A nanobody against a DUF2442 domain-containing protein from Runella

The site studied here asks a binder to satisfy two kinds of surface at once. The target is a DUF2442 domain-containing protein from the bacterium Runella. Part of its site is greasy strand, where Trp56, Ile59, Met63, Phe66 and Val67 lie among polar neighbors such as Gln57 and Ser65. Beside the strands runs a loop rich in acid, with Asp68, Asp70 and Glu71, while a helix contributes Gln51, Gln52 and the positively charged Lys54. Greasy side chains need close, well-shaped contact, whereas charged and polar ones need partners, so a residue that suits one part of this surface may be wasted a few positions away.

The binder is a nanobody, a single antibody domain that makes contact mainly through three loops, CDR1, CDR2 and CDR3. Residues are numbered sequentially along each chain, not by an antibody scheme.

Target sequence: MTQLQGYIGIQPTIKKIGFTSGGKMSVEFLDGRKIVTPLNRFPSIEKLSAQQRKAWQIIDGIMFSFVDCDEVYHISQLLGKDEFEK
Starting nanobody: EVQLVESGGGLVQAGGSLRLSCAASGFSISNAVGYWYRQAPGKEREWVAAIMKGGNTDYADSVKGRFTISRDNSKNTVYLQMNSLKPEDTAVYYCNVAEEGPEGGVEEYWGQGTQVTVSS

This is the structural model for those sequences.
Amino acid sequence: MTQLQGYIGIQPTIKKIGFTSGGKMSVEFLDGRKIVTPLNRFPSIEKLSAQQRKAWQIIDGIMFSFVDCDEVYHISQLLGKDEFEK
Amino acid sequence: EVQLVESGGGLVQAGGSLRLSCAASGFSISNAVGYWYRQAPGKEREWVAAIMKGGNTDYADSVKGRFTISRDNSKNTVYLQMNSLKPEDTAVYYCNVAEEGPEGGVEEYWGQGTQVTVSS
Repeated sequence: MTQLQGYIGIQPTIKKIGFTSGGKMSVEFLDGRKIVTPLNRFPSIEKLSAQQRKAWQIIDGIMFSFVDCDEVYHISQLLGKDEFEK
Repeated sequence: EVQLVESGGGLVQAGGSLRLSCAASGFSISNAVGYWYRQAPGKEREWVAAIMKGGNTDYADSVKGRFTISRDNSKNTVYLQMNSLKPEDTAVYYCNVAEEGPEGGVEEYWGQGTQVTVSS
């Protein structure tokens, strides 16, 4: 018998974007989860100055960008799941 | 004072087209990101389209291939061209514009909304 635990069936909703020491981005969700990721695969974010990084935007709770960034990012890109599922 | 004035909504038959306009005053859209959202009765507001500062665009799956967001910096206006309209596109459409604030946060502005009704 398989016991389901964790956040299965719970849609993550972005609360805020931050940046930590070591050149990493943090994505915090309303449910308390946090993803911390290196920026080497996000060059449009990596090139932003410290001030530009403050101008983050949340789109429908599941996407984000920055005023000076030319890309819109989906939270699935942080985990790579969609690439494996299709 | 900052204003976004939306226009172009109305009643249209399924399969028809409408062009929404969002004219900005009190600031320049050339350094801003533009968005369109919509809200149908009884539903949550949902994102429709984005046009980034550098001109890249992105769309919700439900409108991809039918809607086109654009802007004309000389007219300080963001547009949404809506083609092949379906009754499911019936909603109040909102323009949202965002720019970097003086201290590096986001300043965003919203229009009042314009009604789009698509009859079958």

All structures and rankings below are computed; no binding was measured. In the starting model, the binder's Val33 and Tyr35 in CDR1 and Trp47 in the framework covered the greasy strands. Met52, Lys53 and Asn56 in CDR2 met the acidic loop, with Lys53 in a salt bridge to the target's Asp68. CDR3 lay toward the helix and the strand that follows it. Each variant below carried one substitution and was compared with the incumbent, the best design up to that point.

The first variant placed tryptophan in place of Val106, in CDR3. It was predicted to rank far lower than the incumbent, which was kept. Val106 had packed against the target's Ala55 and Gln57, but the model with tryptophan settled on no trustworthy pose, so its contacts cannot be read. A plausible reason is size, since tryptophan is much larger than valine.

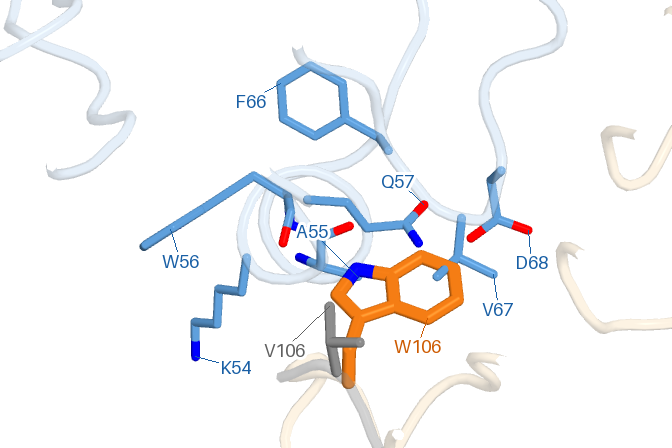
Tryptophan in place of Val106, laid onto the earlier design's pose, with the old side chain gray, the new one orange and the target's Lys54, Ala55, Trp56, Gln57, Phe66, Val67 and Asp68 blue. Throughout, dashed lines are the polar contacts of just the one model drawn; a bond that most other predictions lack is treated as absent in the text.

Next came arginine in place of Gly104, also in CDR3. This variant ranked about level with the incumbent and was not carried forward. Gly104 had only grazed the target's Gln51 and Lys54, and arginine touched Gln51 just as lightly. The long side chain probably found no firm partner here.

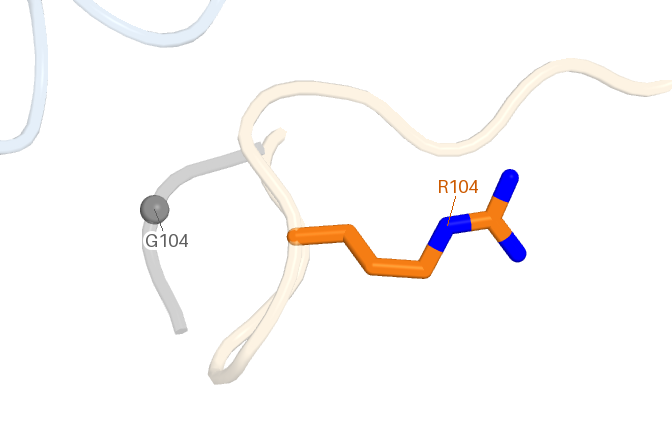
Arginine in place of Gly104, with the old binder laid onto the new pose and no target residue close enough to be drawn.

One position along, arginine took the place of Gly105. The predicted ranking fell far below the incumbent's, and the substitution was dropped. Gly105 had lain loosely against the target's Lys54 and Ala55; with arginine, the model again gave no pose reliable enough to interpret. Bringing a positive charge near Lys54, which is also positive, may have contributed.

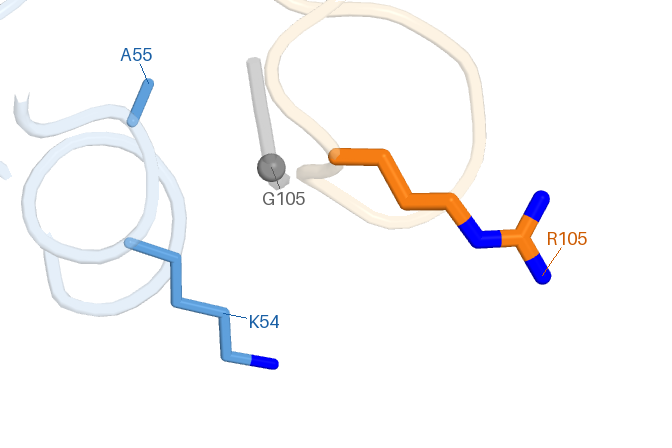
Arginine in place of Gly105, laid onto the earlier design's pose, with the target's Lys54 and Ala55.

The following variant carried arginine in place of Glu100, near the start of CDR3. It ranked higher and became the new incumbent. Glu100 had sat close to the target's Asp68, acid facing acid. Arg100 instead formed a salt bridge with Asp68 and packed on the target's Gln52 and Ala55. Replacing a like charge with an opposite one is the likely reason for the gain.

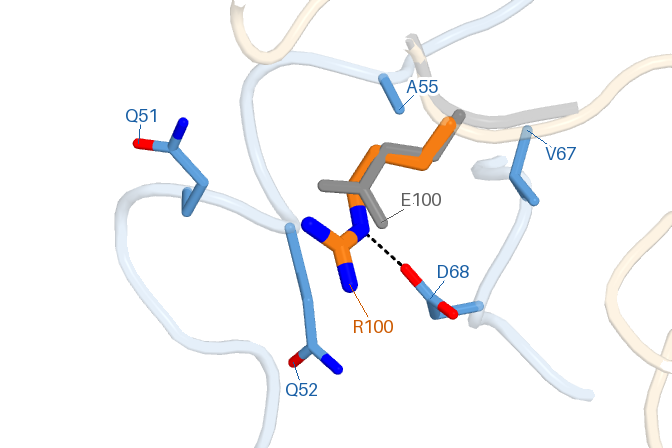
Arginine in place of Glu100, with the target's Gln51, Gln52, Ala55, Val67 and Asp68.

With Arg100 in place, asparagine was substituted for Glu108, toward the end of CDR3. Again the variant ranked higher, and it became the incumbent. Glu108 had made only slight contact with the target's Gln57, whereas Asn108 hydrogen-bonded to it. Nearby, the binder's Tyr35 exchanged its hydrogen bond with Gln57 for one with the target's Ser65. An uncharged amide seems to suit this polar neighbor, although the shifts elsewhere may also have played a part.

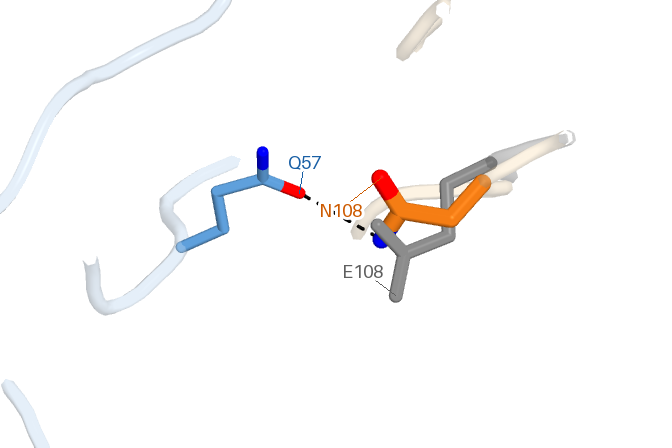
Asparagine in place of Glu108, with the target's Gln57.

Aspartate in place of Gly105 returned to a position already tried with arginine. The result was about level, and the incumbent stood. Gly105 now shared a backbone-to-backbone hydrogen bond with the target's Lys54; Asp105 lost it and kept only light contact with Lys54 and Ala55. Arg100 also lost its packing on Gln52. A negative charge near Lys54 may have offset part of these losses.

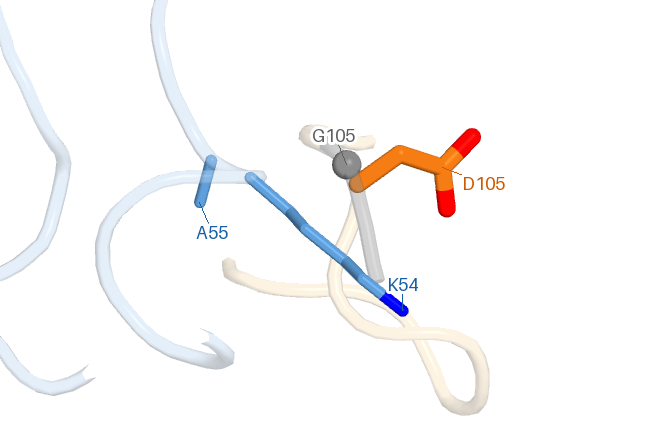
Aspartate in place of Gly105, with the target's Lys54 and Ala55.

Tyrosine in place of Val106 gave a variant that ranked far lower, so it was set aside. Val106 had packed on the target's Ala55 and Trp56, while Tyr106 packed on Ala55 and Gln57. Contact at the position itself was therefore not lost, but Tyr35 gave up its hydrogen bond to Ser65, and the binder's Tyr37 no longer packed on Ile59. As with tryptophan, a bulky ring may be too large for the space available.

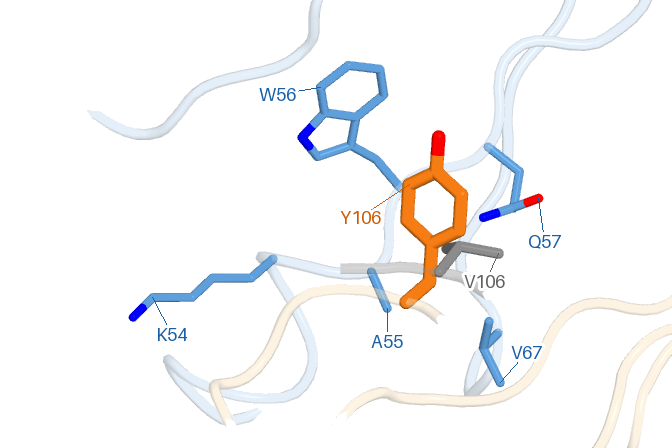
Tyrosine in place of Val106, with the target's Lys54, Ala55, Trp56, Gln57 and Val67.

In CDR1, arginine replaced Tyr35. The variant fell far below the incumbent in the predicted ranking and went no further. Tyr35 had packed on the target's Gln57 and Ile59 and hydrogen-bonded to Ser65. Arg35 held none of this firmly, only brushing Gln57, Ile58 and Ile59. A charged chain is probably a poor substitute for an aromatic ring against this partly greasy surface.

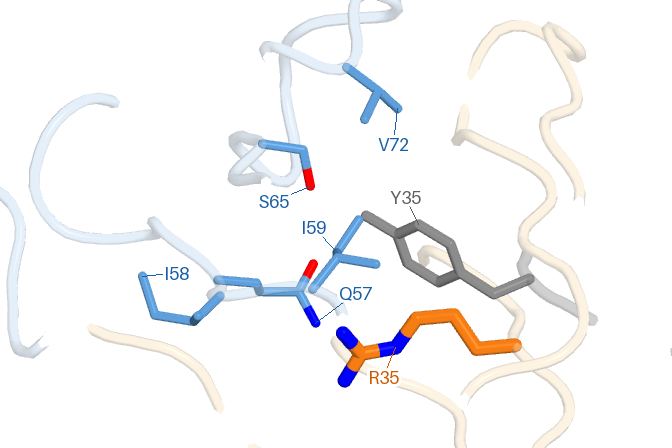
Arginine in place of Tyr35, with the target's Gln57, Ile58, Ile59, Ser65 and Val72.

Phenylalanine in place of Tyr35 made a finer test, because it keeps the ring and removes only the hydroxyl. It ranked lower, though not by the large margin seen with arginine, and the incumbent remained. Phe35 still packed on Gln57 and Ile59, but the hydrogen bond to Ser65 was gone. The missing hydroxyl is the natural explanation, with some doubt because Trp47 and Met52 also lost contacts.

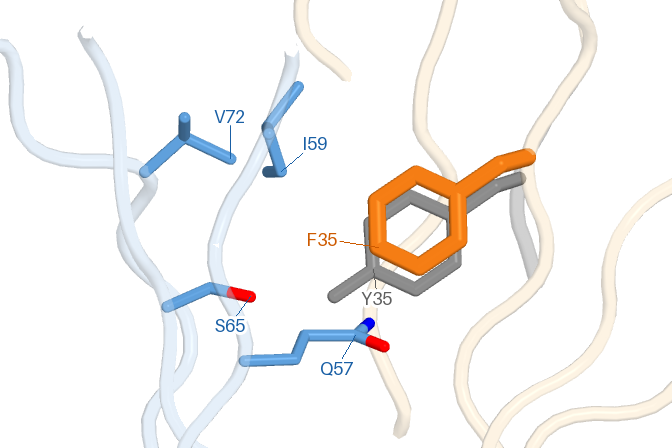
Phenylalanine in place of Tyr35, with the target's Gln57, Ile59, Ser65 and Val72.

Lysine was then tried in place of Gly105. This variant ranked lower and was not adopted. Like aspartate, Lys105 lost the backbone hydrogen bond to the target's Lys54 and touched Lys54 and Ala55 only lightly. Since aspartate had held level without that bond, the likelier difference is charge: lysine sets positive beside positive.

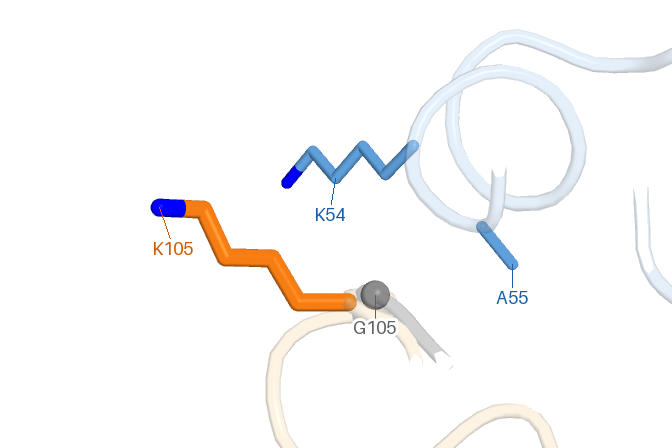
Lysine in place of Gly105, with the target's Lys54 and Ala55.

Leucine in place of Asn108 asked whether a greasy side chain could serve where the amide did. The variant ranked lower, leaving Asn108 in the incumbent. Leu108 cannot hydrogen-bond through its side chain, and it made only slight contact with Gln57. Tyr35 switched its hydrogen bond back to Gln57, but this evidently did not make up the difference.

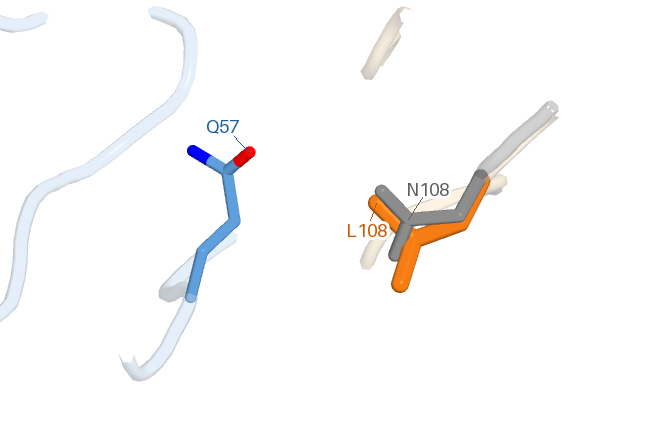
Leucine in place of Asn108, with the target's Gln57.

In CDR2, isoleucine took the place of Asp58. The variant ranked higher and became the incumbent. Asp58 had packed on the target's Val72 and hydrogen-bonded to its backbone. Ile58 gave up that bond but packed on Ile59, Met63 and Val72 together. A greasy side chain probably suits these three greasy neighbors better than an acid does. Tyr35 also moved its hydrogen bond from Ser65 to Gln57.

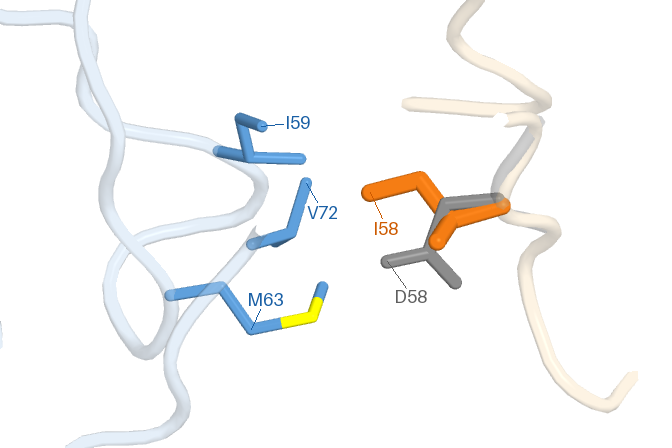
Isoleucine in place of Asp58, with the old binder laid onto the new pose and the target's Ile59, Met63 and Val72.

Glutamine in place of Gly104 came out about level, and the incumbent was retained. By now the backbone of Gly104 was hydrogen-bonded to the target's Gln51 and to the backbone of Ala55. Gln104 kept no lasting contact with the target. The contacts do not explain why so visible a loss cost so little.

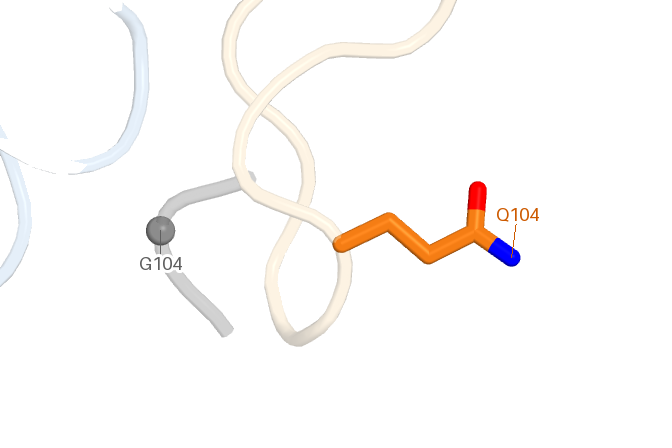
Glutamine in place of Gly104, with the old binder laid onto the new pose and no target residue close enough to be drawn.

Proline in place of Val106 also ranked about level, and was not carried forward. Both residues packed on the target's Ala55. Proline is compact, as valine is, which may be why the exchange changed little.

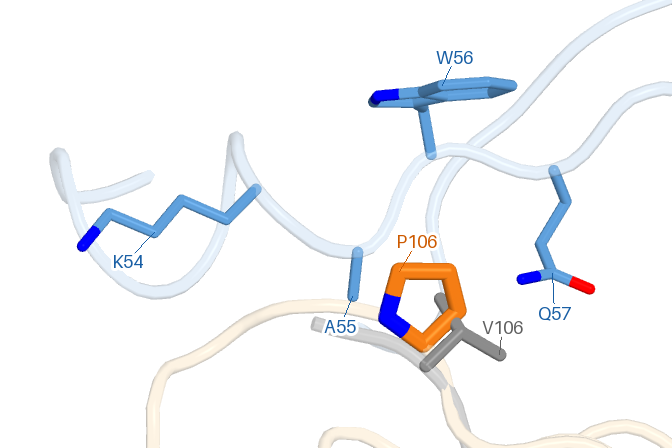
Proline in place of Val106, with the target's Lys54, Ala55, Trp56 and Gln57.

Methionine in place of Val106 was ranked lower than the incumbent, which stayed unchanged. The new side chain left Ala55 and packed on the target's Gln57 and Val67. By count, contact had not shrunk, so the contacts alone do not explain the drop; methionine's greater length may fit less well.

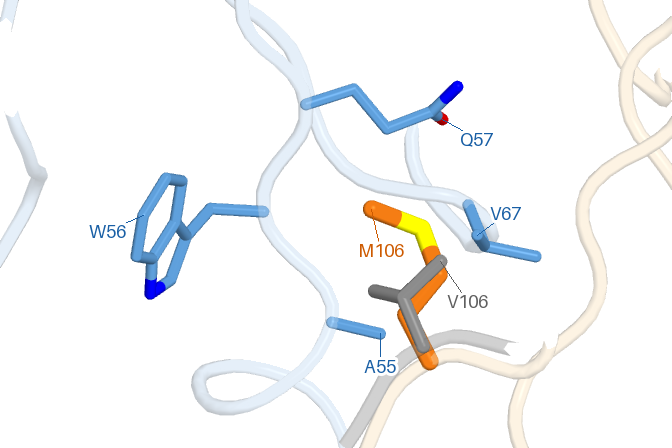
Methionine in place of Val106, with the target's Ala55, Trp56, Gln57 and Val67.

Aspartate in place of Gly104 ranked about level, so the incumbent held. As with glutamine, the hydrogen bonds to Gln51 and Ala55 disappeared and no lasting contact replaced them. Why the ranking did not fall is again not clear from the contacts.

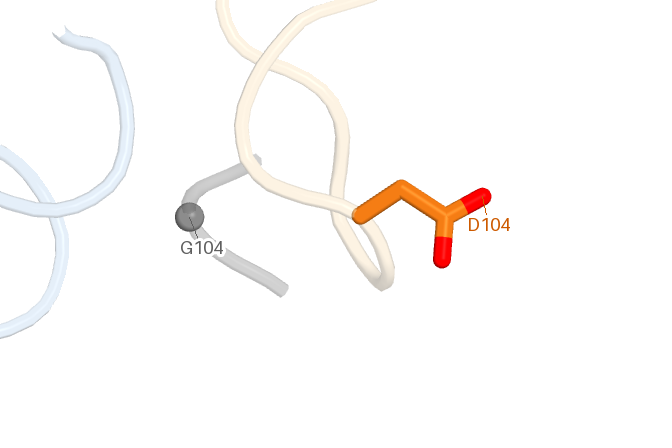
Aspartate in place of Gly104, with the old binder laid onto the new pose and no target residue close enough to be drawn.

Tyrosine in place of Glu103, in CDR3, was likewise about level and was not adopted. Both side chains only skimmed the target's Gln51 and Lys54, and Gly104 lost its backbone hydrogen bond with Ala55. A side chain so lightly engaged probably has little influence, whatever its chemistry.

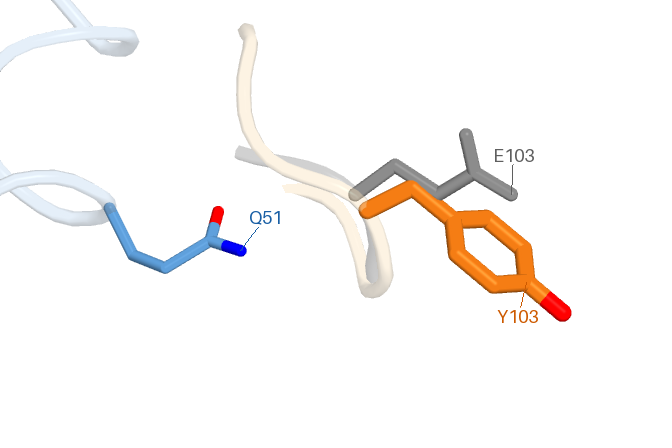
Tyrosine in place of Glu103, with the target's Gln51.

The best design overall therefore carried three substitutions: arginine in place of Glu100, asparagine in place of Glu108 and isoleucine in place of Asp58. It was predicted to rank far higher than the starting nanobody, with a confidently modelled interface.

Final nanobody: EVQLVESGGGLVQAGGSLRLSCAASGFSISNAVGYWYRQAPGKEREWVAAIMKGGNTIYADSVKGRFTISRDNSKNTVYLQMNSLKPEDTAVYYCNVAERGPEGGVENYWGQGTQVTVSS

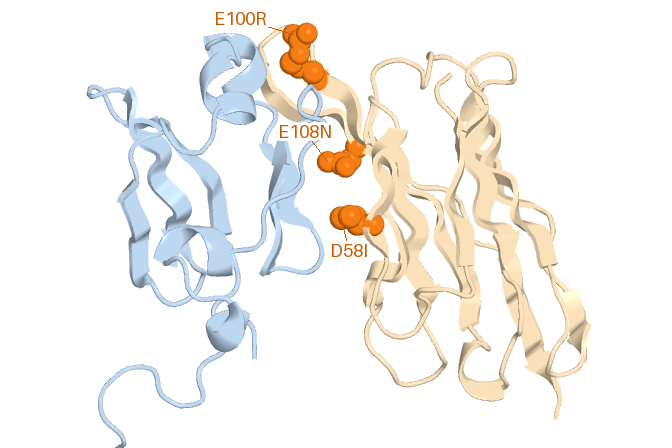
The whole final complex, with the target pale blue, the binder pale orange and the side chains that differ from the start shown as orange spheres.

What this target wants, as far as the predictions show, is a binder that matches each patch in kind. Facing the target's Asp68, they favor positive charge: Arg100 and Lys53 both form salt bridges there in the final model, though only position 100 was tested. Over Ile59, Met63 and Val72, they favor a greasy side chain at position 58. Position 35 calls for tyrosine, whose ring packs on Ile59 and whose hydroxyl appears to matter as well, since neither arginine nor phenylalanine matched it. At position 108, beside Gln57, asparagine did better than either glutamate or leucine, which points to an uncharged polar side chain.

Against Ala55, position 106 favors something compact. Valine and proline ranked alike, methionine ranked lower, and tyrosine and tryptophan ranked far lower. At position 105, near Lys54, positive charge is best avoided; glycine and aspartate were about equal. Positions 103 and 104 tolerated every change tried, so they offer little to gain on this evidence but some freedom to vary. Each of these preferences is a prediction, and only an experiment could show whether the nanobody binds.